# A nanobody against the ATP synthase epsilon chain

A glutamine, reached by both CDR1 and CDR3 of the starting nanobody, marked the helical binding site on the ATP synthase epsilon chain from a Puniceicoccaceae bacterium. All structures and outcomes here came from comparing computed models, not from measurements.

Target sequence: MLKLEIISPFEKVLSTEAKQVILPTQMGEVGLLKGHVPLMTQLKLGVLKVFSSGGEVSYAIKGGYAQLVANTVSVLTDEARASSDINAADLQTEISALEKKLVDLESEAEASGTKEHASAHQQERIREALRFCQLQASLLNQR

Starting nanobody: DVQLVESGGGLVQPGGSLRLSCAASESYFRLFSMAWYRQGPGEQRELVAVISADGSTKYADSVKGRFTISRDNAKNMVYLLMSNLRPEDTAVYYCNRVYLGPWGQGTQVTVSS

Predicted structure:
């Protein structure tokens, strides 16, 4: 069995045992089993899959890094959400709020006449949050 | 991968009508605001119509009263009904979520002068 830990700066730490962990790496999906050589890899926004004696569980991951050392898989991410914790109504509310923020930022940039650049980081953070919402929504479609 | 497919374009005479369709492969698109955009020859892509998840709509001034956006979440479809078409409506029409890429191939609408 592998040990899996999912770690976020400001969210609860997950710790479980798994037969296999499938990572959403920049180069594609990478499957990890007990005895796999040590590795460190960058994760993209995507789905992390955990296979245990109780079946398959999926997690939405907002990018990050993973390492495998001594049969322990450590995942460092800004956000993780188990598919079982996703609620469609809450997600729709979040999407609507993010869409409104983005409209407001685009309107302010146009009105100022100065710079889309001044708000560009904030707009990109909101677009990334929308992409994470879309990933979460895709897991609802699979349940 | 492109998860939205536009169709329904064609050649039409001025004053005519067309109905554009946008098929979403996944039901999760129902949670997002959806839009039709268009890009005419030598022009920048412009927003034409928006329909929010709750069904509320907004239109560009140039098409207001002539175009109607709608959605059918049971069929994962978004539509644009275009009436009283003019030569200046000639463009490639695109369907997408309001604020996210990437873009599909679009569907060509040509209004003969």

Numbering ran sequentially along each chain rather than by an antibody scheme. The glutamine, target Q134, hydrogen-bonded to binder R97 and lay against binder Y28 and F32. Each candidate was compared with the parent sequence, the best design up to that point.

## 1. L31->K

Predicted binding was greatly reduced by L31->K in CDR1. The leucine had lightly touched target A88, L91, Q92, I95 and A137, whereas the lysine candidate could not be placed reliably. A charge was probably unwelcome in this mostly nonpolar patch.

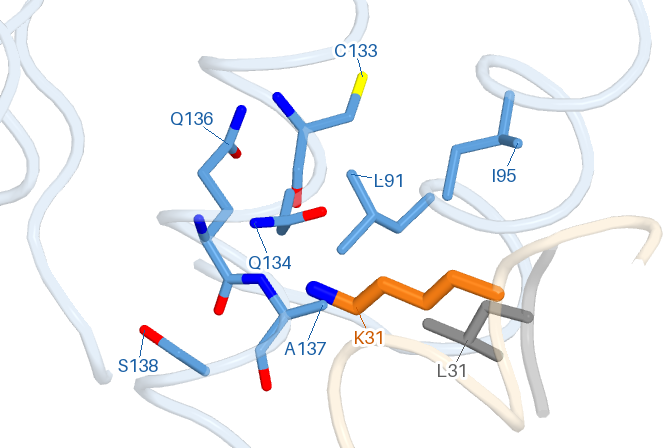
L31->K laid onto the parent pose, with the old side chain gray, the new one orange and target residues, including L91, I95 and A137, blue. In every panel, a dashed line is a polar contact in that particular model; the discussion ignores those that don't recur across predictions.

## 2. S33->A

S33->A in CDR1 left predicted binding essentially unchanged, and serine stayed. Alanine kept the backbone hydrogen bond to target E99 but lost the side-chain one, and binder A53 stopped packing against target Q92. The hydroxyl therefore seemed dispensable.

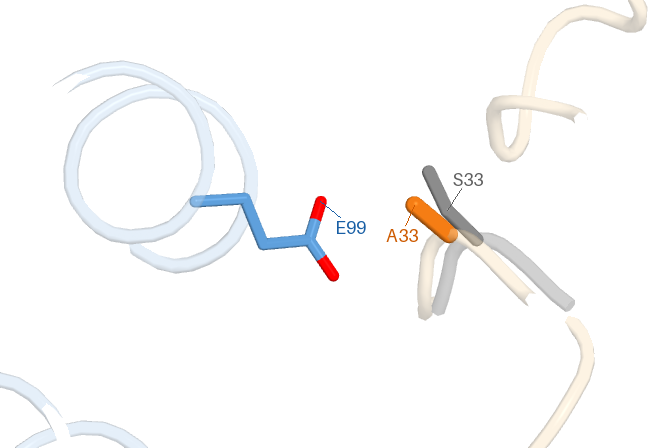
S33->A beside target E99.

## 3. L100->Y

With L100->Y in CDR3, predicted binding was reduced. Leucine had rested against target R127 and L130, while tyrosine met R131 instead. The larger, more polar ring may have fitted less well beside the target's leucine.

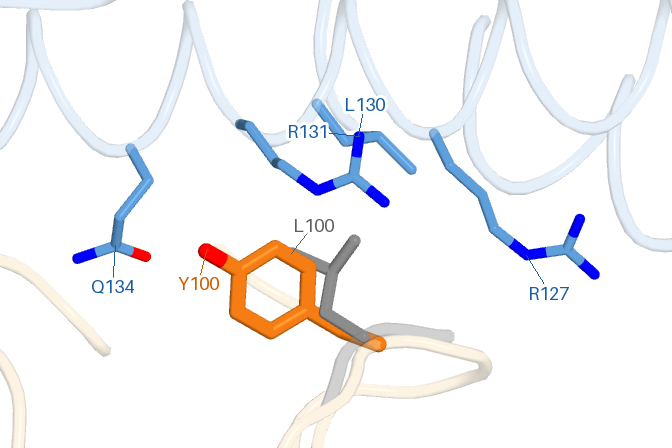
L100->Y with target R127, L130, R131 and Q134.

## 4. L31->S

The substitution L31->S sharply reduced predicted binding. No dependable pose emerged, so new contacts could not be read. A small polar side chain presumably gave up even the loose cover that leucine had provided around target I95 and A137.

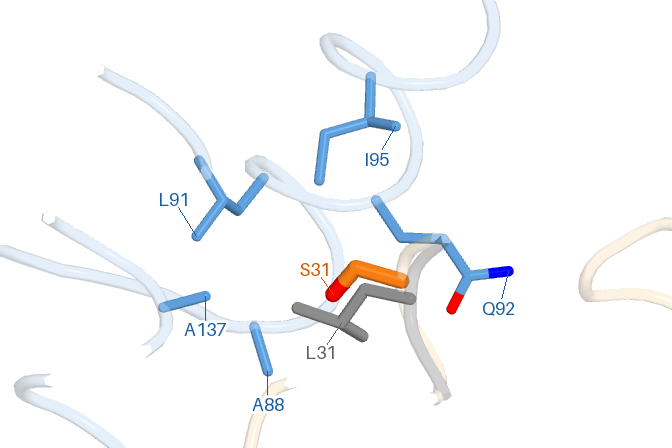
L31->S overlaid on the parent pose, with target A88, L91, Q92, I95 and A137.

## 5. L31->F

Predicted binding was improved by L31->F, and this candidate became the parent sequence. Where leucine had only grazed the surface, phenylalanine settled against target A88, Q92, I95, A137 and L140, and its backbone hydrogen-bonded to Q92. The broad ring apparently filled the nonpolar patch better, outweighing the loss of packing between binder A53 and target Q92.

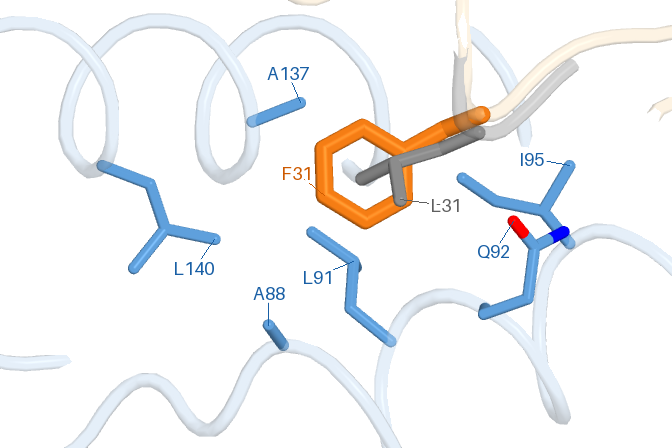
L31->F among target A88, Q92, I95, A137 and L140.

## 6. Y28->S

Y28->S in CDR1 reduced predicted binding and was not kept. Tyrosine had covered target Q134, A137 and S138; serine retained the A137 contact and hydrogen-bonded to Q134. Binder E26 also gained a hydrogen bond to target S138, but these polar links seemed not to repay the lost ring.

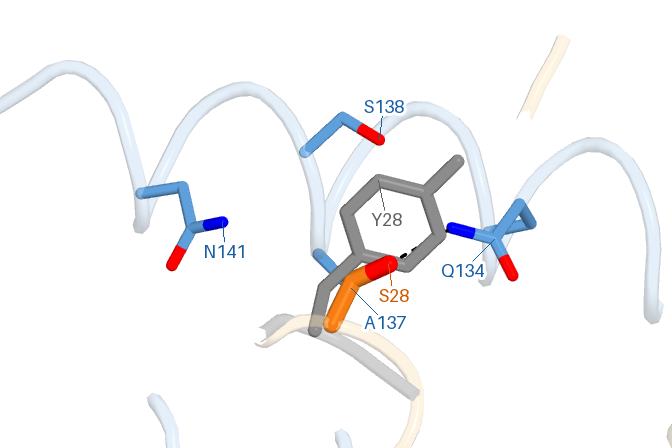
Y28->S with target Q134, A137, S138 and N141.

## 7. A53->P

After A53->P in CDR2, predicted binding was about the same, and alanine remained. Proline pressed against target Q92, which alanine now only brushed, but the closer contact brought no evident benefit.

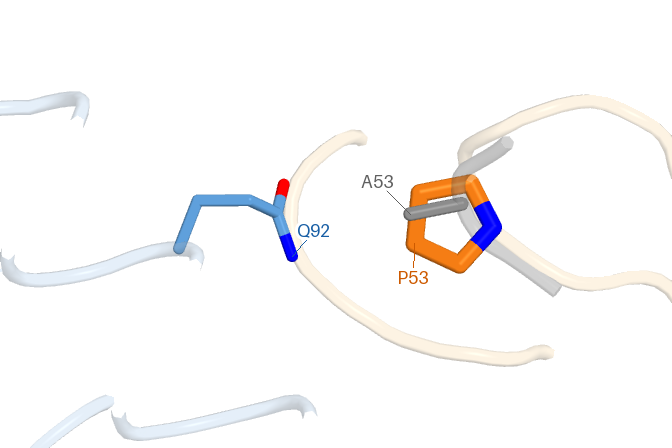
A53->P beside target Q92.

## 8. V98->R

The CDR3 substitution V98->R improved predicted binding and was carried forward. Valine had made no consistent contact with the target, whereas arginine formed a salt bridge with target E106. Binder Y99 also gained packing against target E99. The long, positive side chain probably helped by reaching an acidic group that valine could not engage.

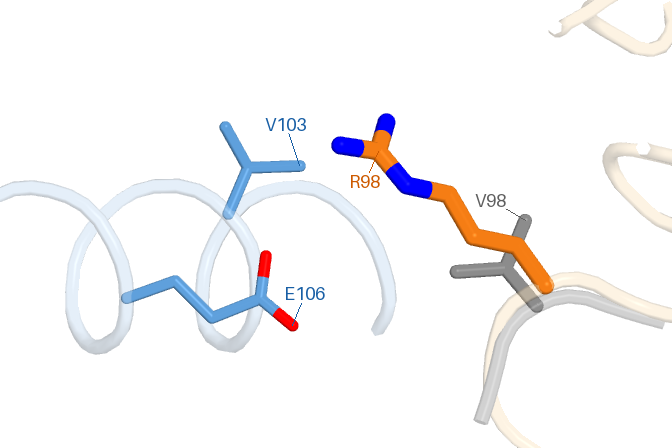
V98->R with target V103 and E106.

## 9. A53->P

Repeated on the parent sequence carrying R98, A53->P left predicted binding effectively unchanged and was not adopted. Proline again turned a glancing contact with target Q92 into packing, suggesting that this contact mattered little in either background.

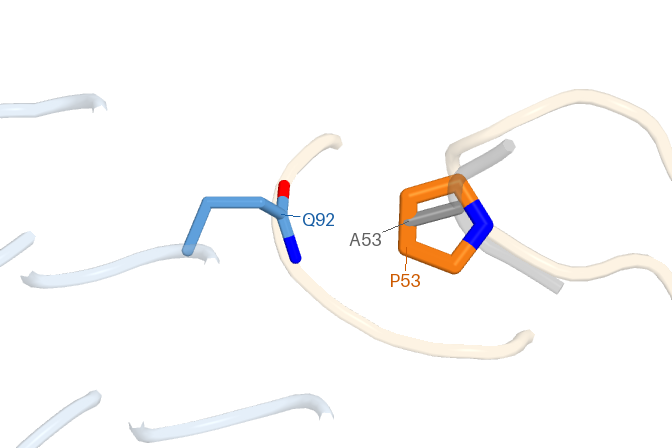
A53->P and target Q92.

## 10. Y99->E

Predicted binding was reduced with Y99->E in the binder's CDR3. Tyrosine had lain against target E99, L102 and E106, with a backbone hydrogen bond to R127. Glutamate instead formed a salt bridge with R127, and the pose moved.

Binder Y28 left target Q134 and S138 for L140, and binder F31 lost its hydrogen bond to target Q92. Binder V2 and L100 gained contacts with target Q134 and R131, respectively. Losing the ring and adding negative charge near the target's glutamates probably cost more than the new contacts returned.

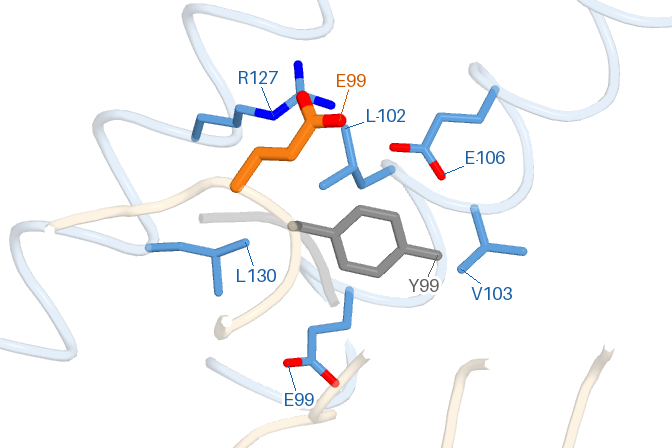
Binder Y99->E with target E99, L102, E106 and R127.

## 11. S33->D

S33->D greatly reduced predicted binding. Serine had hydrogen-bonded to target E99, and the aspartate candidate yielded no trustworthy pose. Since alanine had been tolerated, repulsion from that glutamate, perhaps with crowding, was a likelier cause than the missing hydroxyl.

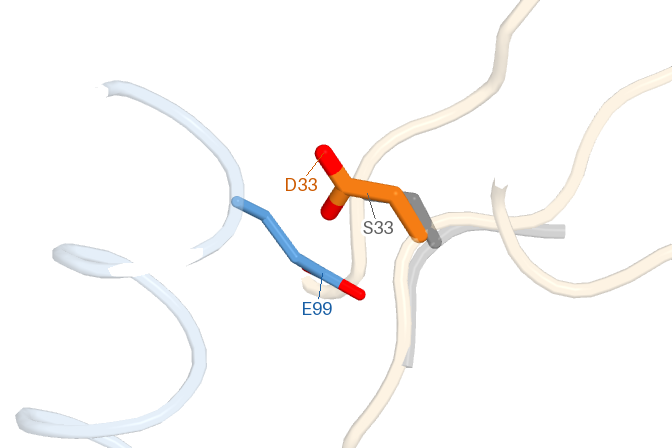
S33->D beside target E99.

## 12. Y28->S

Tried again on the parent sequence carrying R98, Y28->S improved predicted binding and was kept. As before, serine traded the ring's packing on target Q134 and S138 for a hydrogen bond to Q134, while staying against A137. This time binder E26 hydrogen-bonded to target N141, and binder F32 gained contact with target C133.

Only V98->R separated this candidate from candidate 6. The arginine may have altered how the nanobody sat, letting CDR1 settle better with a small residue.

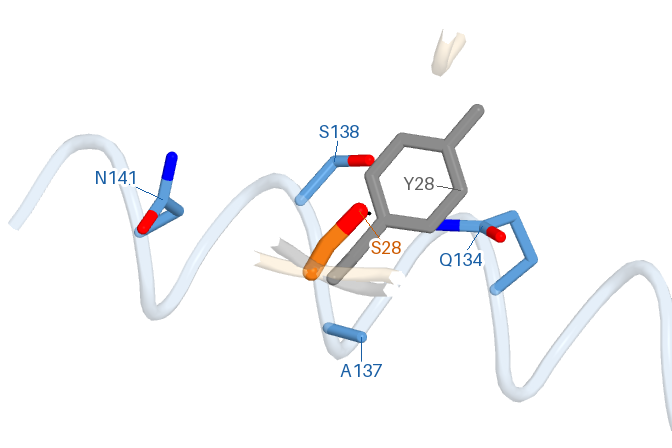
Y28->S near target Q134, A137, S138 and N141.

## 13. F31->T

With F31->T, predicted binding was severely reduced. Phenylalanine had spanned target A88, Q92, I95, A137 and L140, while the threonine candidate's placement was uncertain. Together with lysine and serine, this pointed to a need for hydrophobic bulk here.

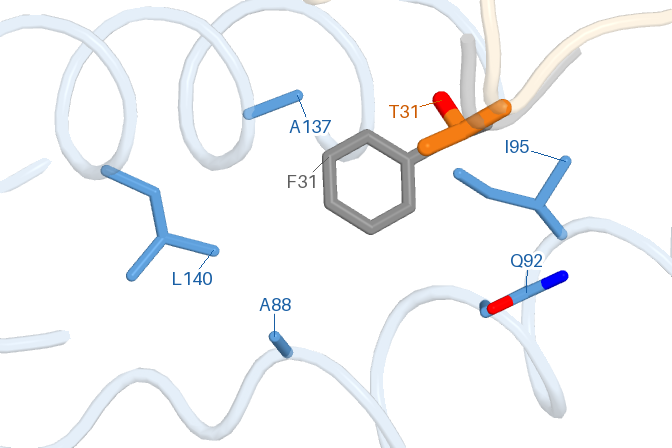
F31->T among target A88, Q92, I95, A137 and L140.

## 14. Y99->W

The binder substitution Y99->W left predicted binding roughly unchanged, so tyrosine stayed. Both rings lay against target E99, L102, V103 and E106 and hydrogen-bonded to E106. Tryptophan also reached target R127 and L130 but lost the hydrogen bond to the V103 backbone, changes that may have cancelled out.

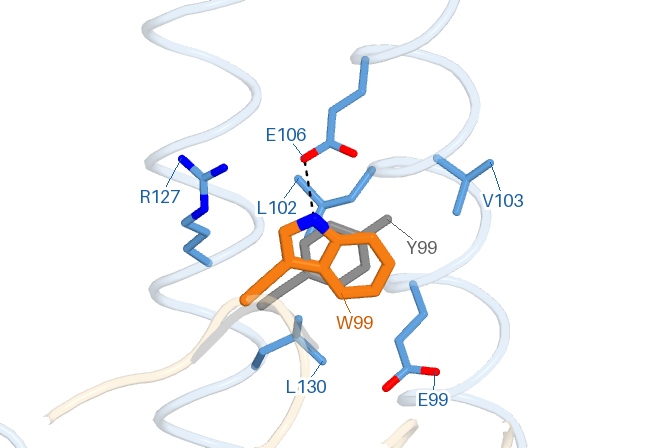
Binder Y99->W with target E99, L102, V103, E106, R127 and L130.

## 15. R97->S

Predicted binding was reduced by R97->S in CDR3. Arginine's hydrogen bond to target Q134 disappeared, and serine made no lasting contact. Binder S28 also lost its bond to Q134, and binder Y99 came away from target E106, suggesting that arginine had helped position both loops.

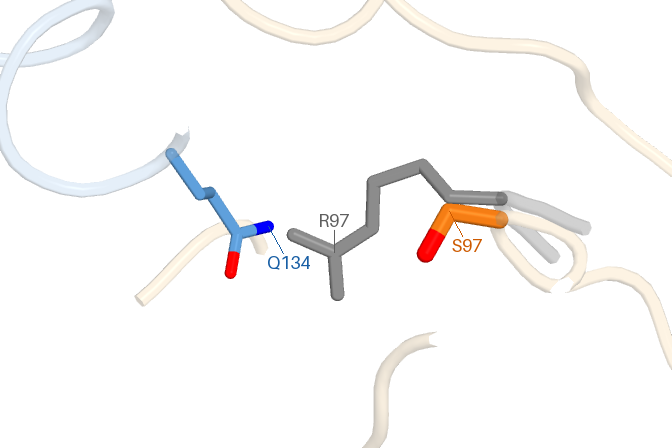
R97->S beside target Q134.

## 16. R97->D

R97->D also reduced predicted binding. Aspartate only skimmed target Q134, and although binder L100 gained packing there, binder E26 and S28 lost their hydrogen bonds to target N141 and Q134, respectively. Since neutral serine had also done worse, losing arginine's reach and hydrogen bond seemed a better explanation than the negative charge alone.

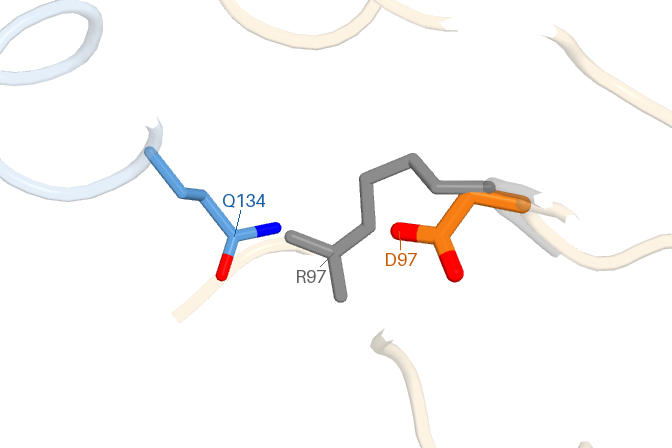
R97->D and target Q134.

## The final design

The best design was candidate 12, carrying Y28->S/L31->F/V98->R. Its predicted binding was greatly improved over the start, and its interface was modelled with confidence.

Final sequence: DVQLVESGGGLVQPGGSLRLSCAASESSFRFFSMAWYRQGPGEQRELVAVISADGSTKYADSVKGRFTISRDNAKNMVYLLMSNLRPEDTAVYYCNRRYLGPWGQGTQVTVSS

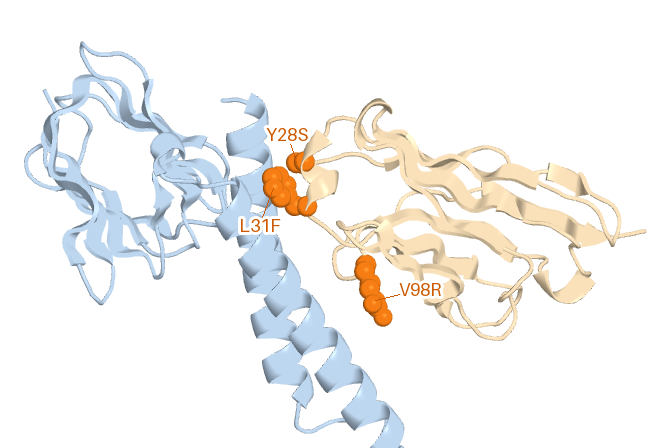
The whole final complex, with the target pale blue, the binder pale orange and side chains that differ from the start as orange spheres.

## What this target wanted from a binder

The predictions favored a large hydrophobic residue at binder position 31, with phenylalanine the best of those tried against the patch around target I95 and A137. In CDR3, they favored arginine at 97 to reach target Q134, an aromatic ring at 99 against target L102 and V103, and leucine over tyrosine at 100. Arginine at 98 helped, although its salt bridge to target E106 was not among the final design's contacts. Serine at 28 was favored only with that arginine present.

Binder position 33 accepted serine or alanine, and 53 accepted alanine or proline. The predictions argued most strongly against polar or charged residues at 31 and aspartate at 33, and also against glutamate at 99 and short side chains at 97.